The target is translation initiation factor IF-3 from Mycoplasmatota.

Target sequence: MKRRLINDEINDEEMLVIDETGQKLGVLSKSDAIEKAYDKELDLVLIVPSQNNNPAICKIADYGKMLYEGKSRERESHKKQNVIKVKEIKVRPQVGENDLKWMAKNAITWLENNNQVKFKIKAFGRIGFKPEIINETYNKFLGLIGDIGKVQTPLKKITPVLYEATIVKNK

Starting binder sequence: SELERIMRSLERIQSALQQQLYAVVNAQDDDEIDQEFQRRAIMALVRLLDRVLEAIEEVEEALENQ

Modelled complex:
């Protein structure tokens, strides 16, 4: 069940927009508001729907962070939308097992909705020279996802400190 | 029922917070100090609306399971 409408899900053609810092941007068209959110790599989030001749109020925010902080696990159905979205998970090699389980649970949900998952390991310092630890974390994550996902691009070093794999829904 | 009474109370709180957010956003404020206060008030009201929305969803789920 969806908590808030975001981006193109919002039905209003114009709205009162508040940026990520709480500053008013005024009344913007939906397309201009989405563009401003996109330029900041954030989402346009519906806060107050239009009612009683009052315009809708929307906020530019990281919607994924809002859901996590609210402890909400609402799932959005993608049955009406065939757009494949890329979701990102970043961890350090020493990530706690409970944190990894939480991230894998989110990844399973995203994969079930036909999204791609980019799994990134950011390894600084001496850990960056210990591939067994990096591979152990990667294999643990894959084990937690199970048969729901398959590896499209195996884990590889993208920069001196960043490893990345791409996982897609298993057929 | 008690859950229905709680729901109506939550909806009244939500409406009051929404009206306060409209009032803060529509206030004219040219002073830098007042603008910082306004930004803080907006962010606080948005957080409170999120908390109320979570509570409403919890009560809705409880009503569906009655």
């Amino acid at each position: 069940m969806k908590r808030r409408l975001i981006n193109d899900e919002i039905n209003d053609e114009e709205m009162l927009v508040i940026d990520e810092t709480g500053q008013k941007l005024g009344v913007l068209s939906k397309s201009d508001a989405i563009e401003k959110a996109y330029d900041k790599e954030l989402d346009l989030v519906l806060i107050v729907p239009s009612q009683n001749n009052n315009p809708a109020i929307c906020k530019i925010a990281d919607y994924g962070k809002m859901l996590y902080e609210g402890k909400s696990r609402e799932r959005e159905s993608h049955k009406k939308q065939n757009v494949i979205k890329v979701k990102e998970i970043k961890v350090r090699p020493q990530v706690g097992e409970n944190d990894l389980k939480w991230m894998a649970k989110n990844a399973i949900t995203w994969l079930e909705n036909n999204n791609q998952v980019k799994f990134k390991i950011k390894a600084f310092g001496r850990i960056g020279f210990k591939p067994e630890i990096i591979n152990e974390t990667y294999n643990k994550f894959l084990g937690l996802i199970g048969d729901i996902g398959k590896v499209q691009t195996p884990l590889k070093k993208i920069t001196p400190v960043l490893y990345e794999a791409t996982i897609v829904k298993n057929k | 029922s008690e859950l229905e009474r709680i729901m109506r109370s939550l909806e009244r709180i939500q409406s009051a917070l929404q009206q306060q957010l409209y009032a803060v956003v529509n206030a004219q404020d040219d002073d830098e100090i007042d603008q910082e206060f306004q930004r803080r008030a907006i962010m606080a009201l948005v957080r409170l609306l999120d908390r109320v929305l979570e509570a409403i969803e919890e009560v809705e789920e409880a009503l569906e399971n009655q």

All structures and binding outcomes here are computed, with each design judged on its predicted interface and not by experiment.

The binder mutant A27N+L53S ranks worse than the parent, the best design so far, which here is the starting sequence. L53, on the binder's second helix, packs against target R3 and R4, whereas serine only grazes R4. N27, on the first helix, loses alanine's marginal contact with target K24, and binder Q38 also leaves that lysine. Lost packing is a plausible cause, though the two mutations are not separated.

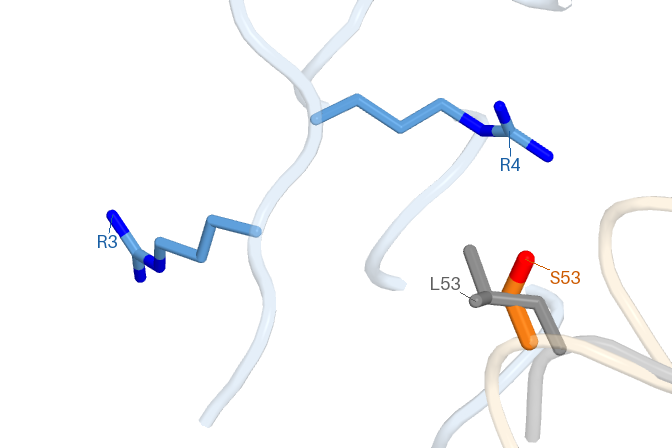
L53S beside target R3 and R4, with the old side chain in gray, the new one in orange and target residues in blue, as in all close-ups. Dashes in these pictures mark polar contacts in a single prediction; only those that persist from model to model count as bonds in the text.

L49M+D50E also comes out behind in the prediction. On the second helix, M49 packs against target I47 and V48, which leucine hardly reaches, and the longer acid at 50 moves its salt bridge from target R4 to K59. Binder M43 loses target K59 and V46 loses target I47, so the new contacts may come at the expense of existing ones.

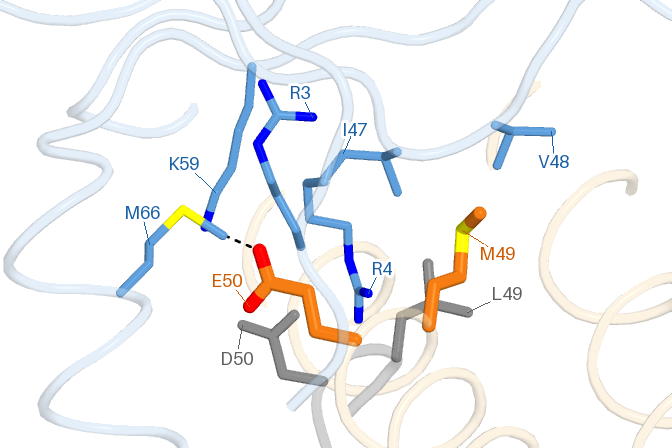
L49M and D50E with target R3, R4, I47, V48, K59 and M66.

Q18S+M43N leaves computed binding about unchanged, and the parent is kept. Serine at 18, on the first helix, still packs against target V48. On the second helix, asparagine replaces the packing of M43 on target T21, G22 and K59 with a hydrogen bond to the T21 backbone, apparently an even exchange.

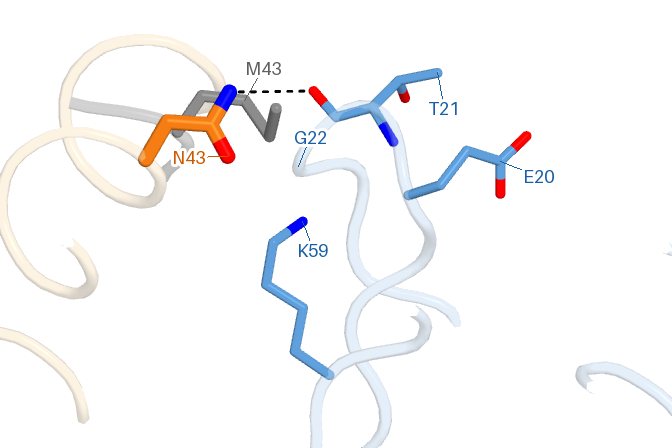
M43N with target E20, T21, G22 and K59.

Q18K+V25P ranks far worse, and the complex cannot be modelled with confidence. In the parent, V25 packs on target L16 and K24 and forms a backbone hydrogen bond to K24. Proline lacks an amide hydrogen and may distort this part of the first helix, although the new positive charge beside target V48 could also contribute.

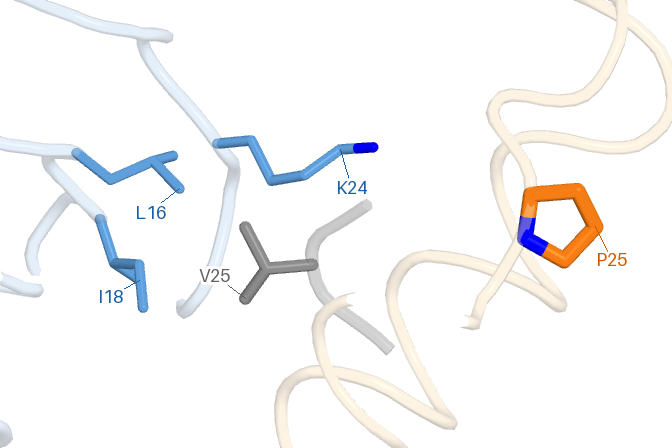
V25P laid onto the parent's pose, with target L16, I18 and K24.

D50N+L53M ranks level with the parent and is not retained. N50 keeps hold of target R4 through a hydrogen bond in place of the salt bridge, and M53 packs on target R3 and R4 as leucine does. Binder Q38 and I42 also gain contacts with target K24. A charge at 50 thus seems dispensable in this setting.

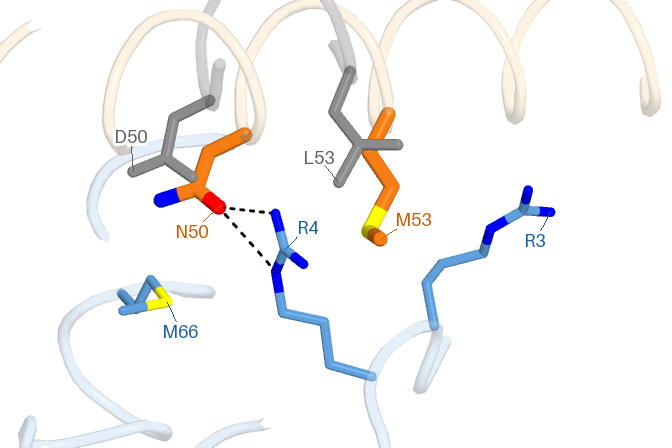
D50N and L53M with target R3, R4 and M66.

With V46W+D50E, computed binding drops sharply and no reliable placement emerges. The parent's V46 sits against target I47 and K59, where a tryptophan ring may not fit. Because D50E still yields a modelled complex alongside L49M, the tryptophan is the stronger suspect.

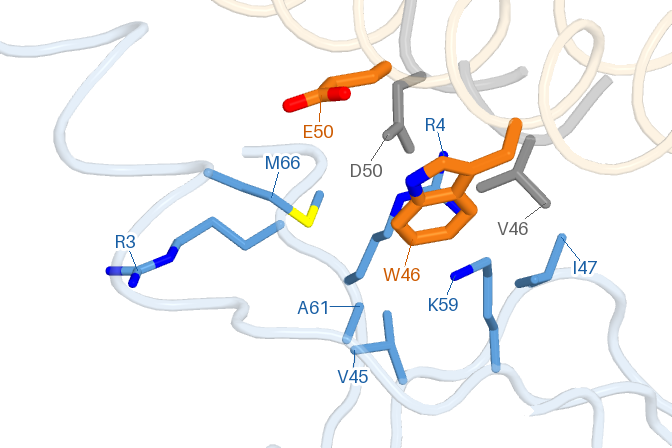
V46W and D50E with target R3, R4, V45, I47, K59, A61 and M66.

I42Y+L53Q falls far behind in the prediction, again without a dependable structure. It replaces two aliphatic side chains on the second helix: I42, which packs on target I18, and L53, which packs on target R3 and R4. Tyrosine may crowd the first site and glutamine may be too polar for the second.

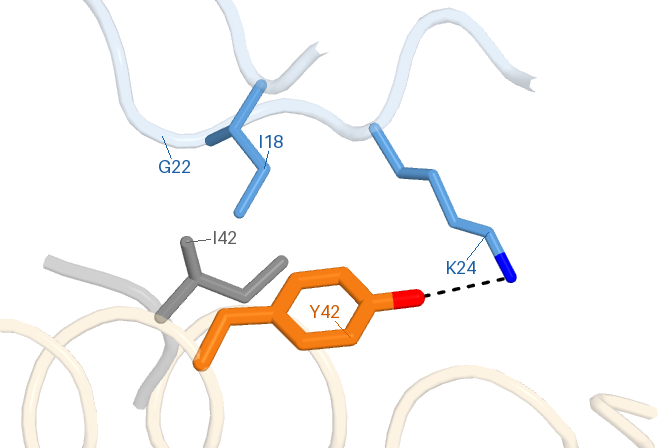
I42Y with target I18, G22 and K24.

R39K+D50E makes little difference to the ranking, so the parent stands. K39, on the second helix, keeps arginine's packing on target G22 and Q23 and adds T21, while E50 again pairs with target K59. The binder shifts: L49 gains target I47 and V48, Y22 loses V48, and M43 and V46 lose K59. These changes appear to balance, showing that D50E can be tolerated.

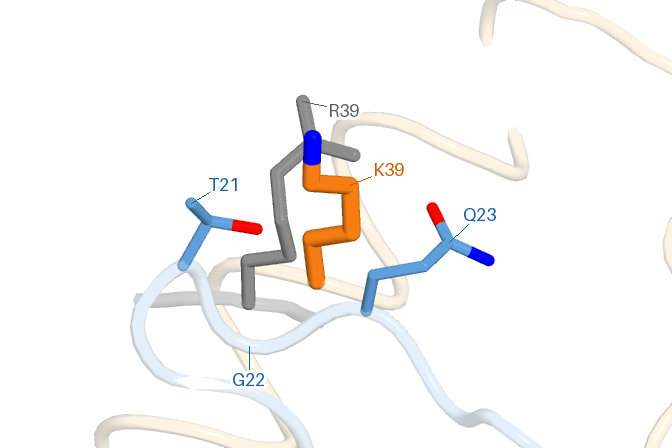
R39K with target T21, G22 and Q23.

Q18E+A27G comes out even with the parent and is set aside. E18 retains the packing on target V48 and adds a hydrogen bond to target Q51. G27, like alanine, only brushes target K24, which gains a salt bridge from binder D29. The added polar contacts bring no net predicted benefit.

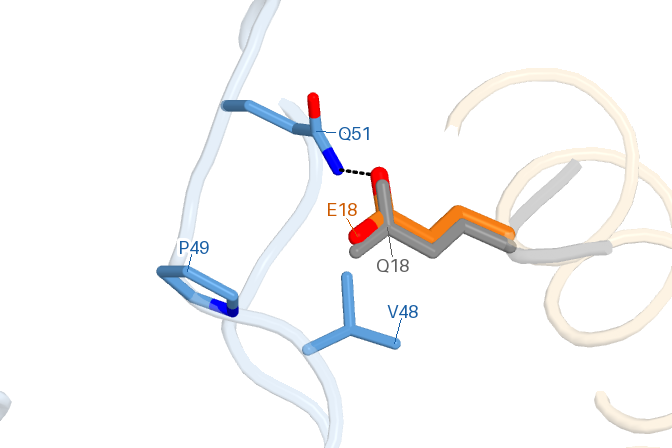
Q18E with target V48, P49 and Q51.

For Q18D+N26D, computed binding holds steady and the parent is again kept. The shorter acid at 18 still rests on target V48. Position 26 remains peripheral, trading a faint contact with target L16 for one with K24. Binder Q38 loses target K24, as in the first mutant, so that contact seems to matter little.

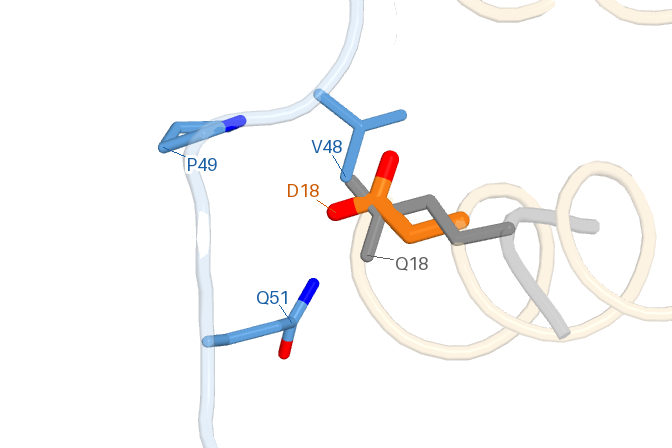
Q18D with target V48, P49 and Q51.

M43D+D50Y ranks far below the parent, with no trustworthy model of the complex. Aspartate puts a charge where M43 packs on target T21, G22 and K59, and tyrosine puts a bulky ring in place of the salt bridge to target R4. Both positions accept neutral asparagine in earlier mutants, which suggests a problem of charge at 43, size at 50, or both.

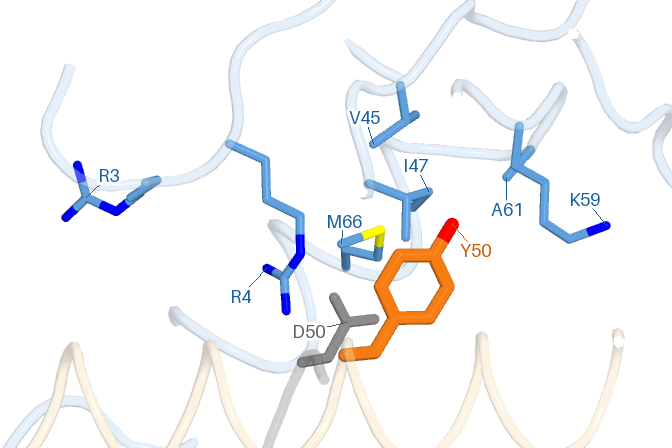
D50Y with target R3, R4, V45, I47, K59, A61 and M66.

A27Q+E57D ranks about the same and is not carried forward. Q27 makes a backbone hydrogen bond with target K24. Late in the second helix, the shorter D57 gives up glutamate's packing and salt bridge with target R3 and only skims M1 and K2. Either the gain offsets the loss or neither weighs much.

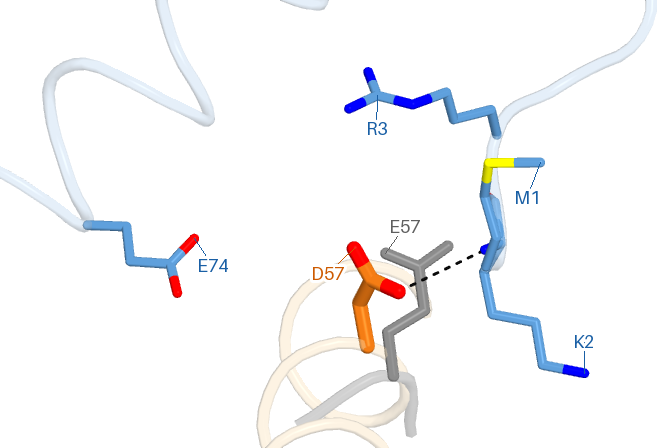
E57D with target M1, K2, R3 and E74.

Computed binding goes down steeply with V46R+L49N, and the binder's position becomes uncertain. Arginine brings a long, positive side chain to the spot where valine packs on target I47 and the likewise positive K59. Asparagine makes position 49 polar next to target I47 and V48. Together with V46W, this suggests that 46 needs a compact hydrophobic residue, though neither substitution is tested alone.

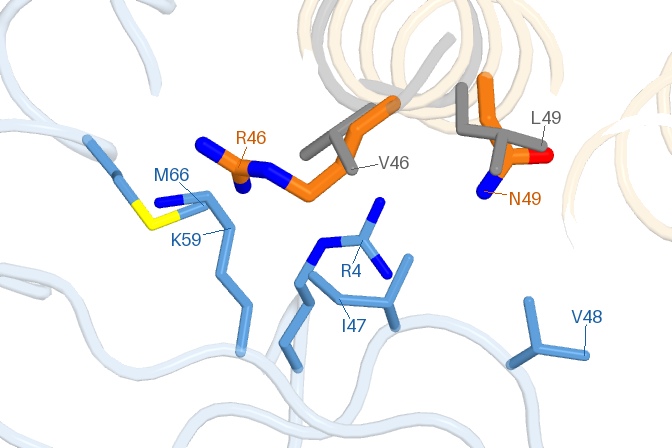
V46R and L49N laid onto the parent's pose, with target R4, I47, V48, K59 and M66.

L21F+E54P ranks far worse and gives no convincing complex. L21, on the first helix, packs against target I57, where phenylalanine may be too large. E54 packs against target G70, and a proline there would be expected to disrupt the second helix.

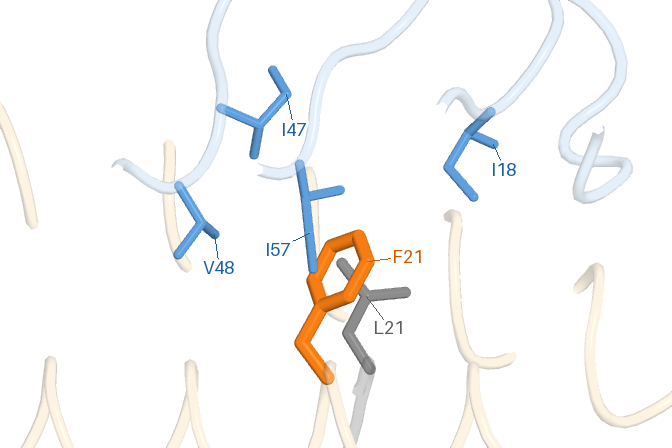
L21F with target I18, I47, V48 and I57.

L21F+R39G likewise comes out far behind, with the binding arrangement unresolved. Glycine removes the side chain that lies on target G22 and Q23 and may loosen the helix. The shared phenylalanine points to crowding near target I57, but each of its partner mutations could be damaging in itself.

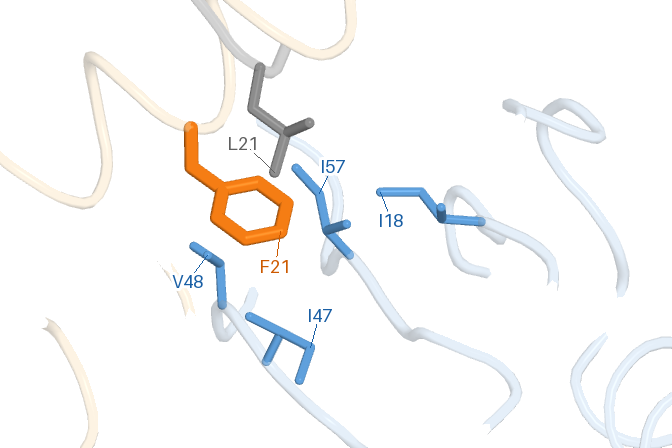
L21F, from the mutant that also carries R39G, with target I18, I47, V48 and I57.

M43K+E54K lowers computed binding. K43 keeps no stable contact where methionine packs on target T21, G22 and K59, K54 hardly reaches target G70, and binder V25 loses its packing on target K24. Both lysines are near basic target residues, K59 and R3 respectively, so repulsion is a reasonable inference.

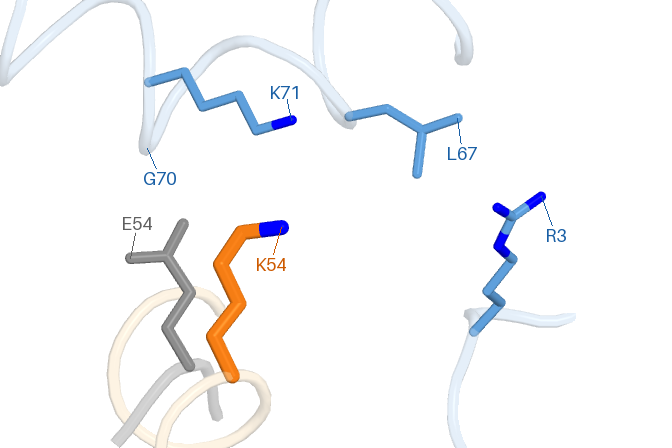
E54K with target R3, L67, G70 and K71.

Y22R+E54D ranks far better and becomes the parent. On the first helix, Y22 packs on target V48, N54, P55 and I57 and hydrogen-bonds to the P55 backbone. Arginine keeps that bond and the packing on N54 and I57, and adds a hydrogen bond to the backbone of target P49; its several donors suit the carbonyls of this loop. D54 exchanges packing on target G70 for a salt bridge with R3. The gain comes even though binder L21 loses target I57 and binder R51 approaches the like-charged R3, and it cannot be assigned to either mutation alone.

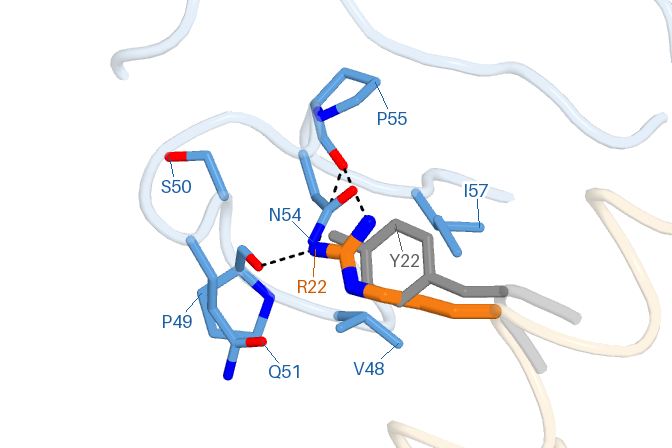
Y22R with target V48, P49, S50, Q51, N54, P55 and I57.

L53M+E57N comes out behind this new parent in the prediction. M53 keeps target R4 but loses R3. N57 packs on target M1 and hydrogen-bonds to the K2 backbone, giving up both glutamate's salt bridge to R3 and its unfavorable proximity to target E74. Binder D50 and D54 also let go of R3. Since L53M is tolerated earlier, the lost charge at 57 is a possible cause, although that comparison involves a different parent.

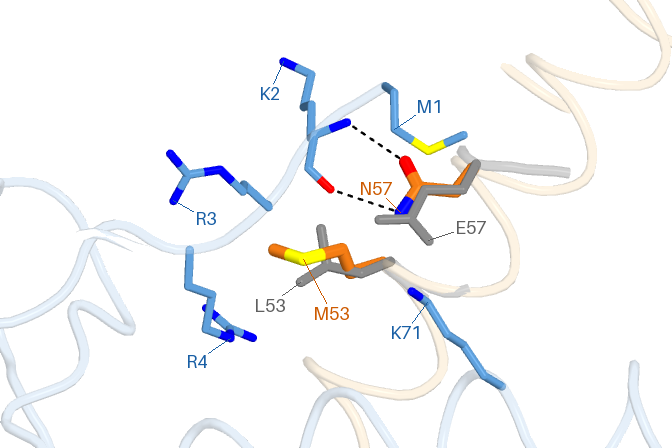
L53M and E57N with target M1, K2, R3, R4 and K71.

With Q18E+M43N, computed binding goes up, and both mutations are kept. E18 still packs on target V48, and N43 again trades methionine's packing for a hydrogen bond to the target T21 backbone. Farther away, binder D50 and L53 pack on target M1, and L53 pairs backbone to backbone with K2. Target R3 loses its bonds to binder D50 and D54, along with its like-charge contact with binder R51. Each mutation appears earlier in a neutral mutant, so the benefit may depend on their combination or on the new parent; the local contacts do not explain it.

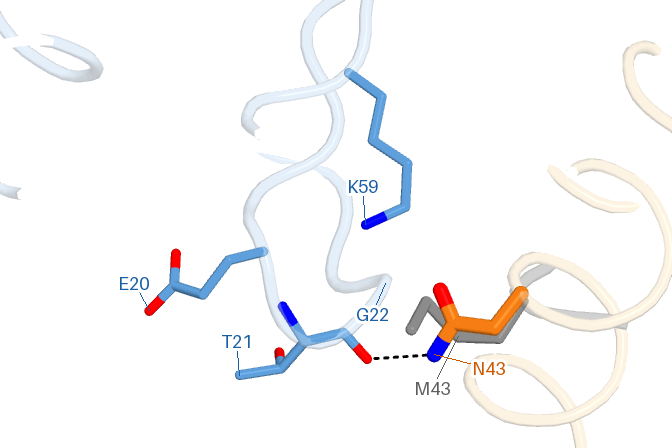
M43N with target E20, T21, G22 and K59, in the mutant that also carries Q18E.

The best design overall is therefore Q18E+Y22R+M43N+E54D, which ranks far better than the start and has a confidently predicted interface.

Final binder sequence: SELERIMRSLERIQSALEQQLRAVVNAQDDDEIDQEFQRRAINALVRLLDRVLDAIEEVEEALENQ

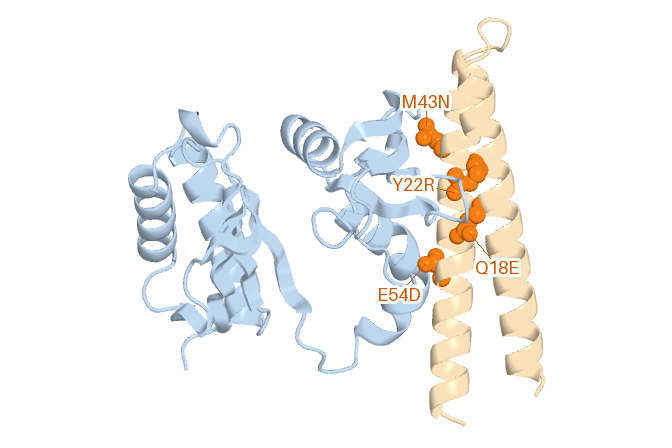
The final complex, with the target in pale blue, the binder in pale orange and the side chains that differ from the start as orange spheres.

The predictions favor a binder that meets the target's strands with modestly sized hydrophobic residues: V25 on target L16 and K24, I42 on target I18, and V46 on target I47 and K59. At the loops they favor hydrogen bonds to the target backbone, from R22 to P49 and P55 and from N43 to T21, with arginine or lysine at 39 lying on target G22 and Q23. Position 18, on target V48, accepts several neutral polar or acidic residues.

The target's basic N-terminal region is best matched by an acidic stretch of the second helix around a hydrophobic residue at 53. In the final model, binder D50 pairs with target R4, E57 with K71 and E60 with K2, while L53, D54 and E57 all contact target M1. These partners shift between models, so overall charge probably matters more than any one salt bridge.

With the caution that every mutation is tested in a pair, the predictions argue against aromatic rings at binder positions 21, 42, 46 and 50, proline at 25 or 54, and glycine at 39. They also disfavor a charge of either sign at 43, positive charge at 18, 46 or 54, and polar replacements for L49 or L53.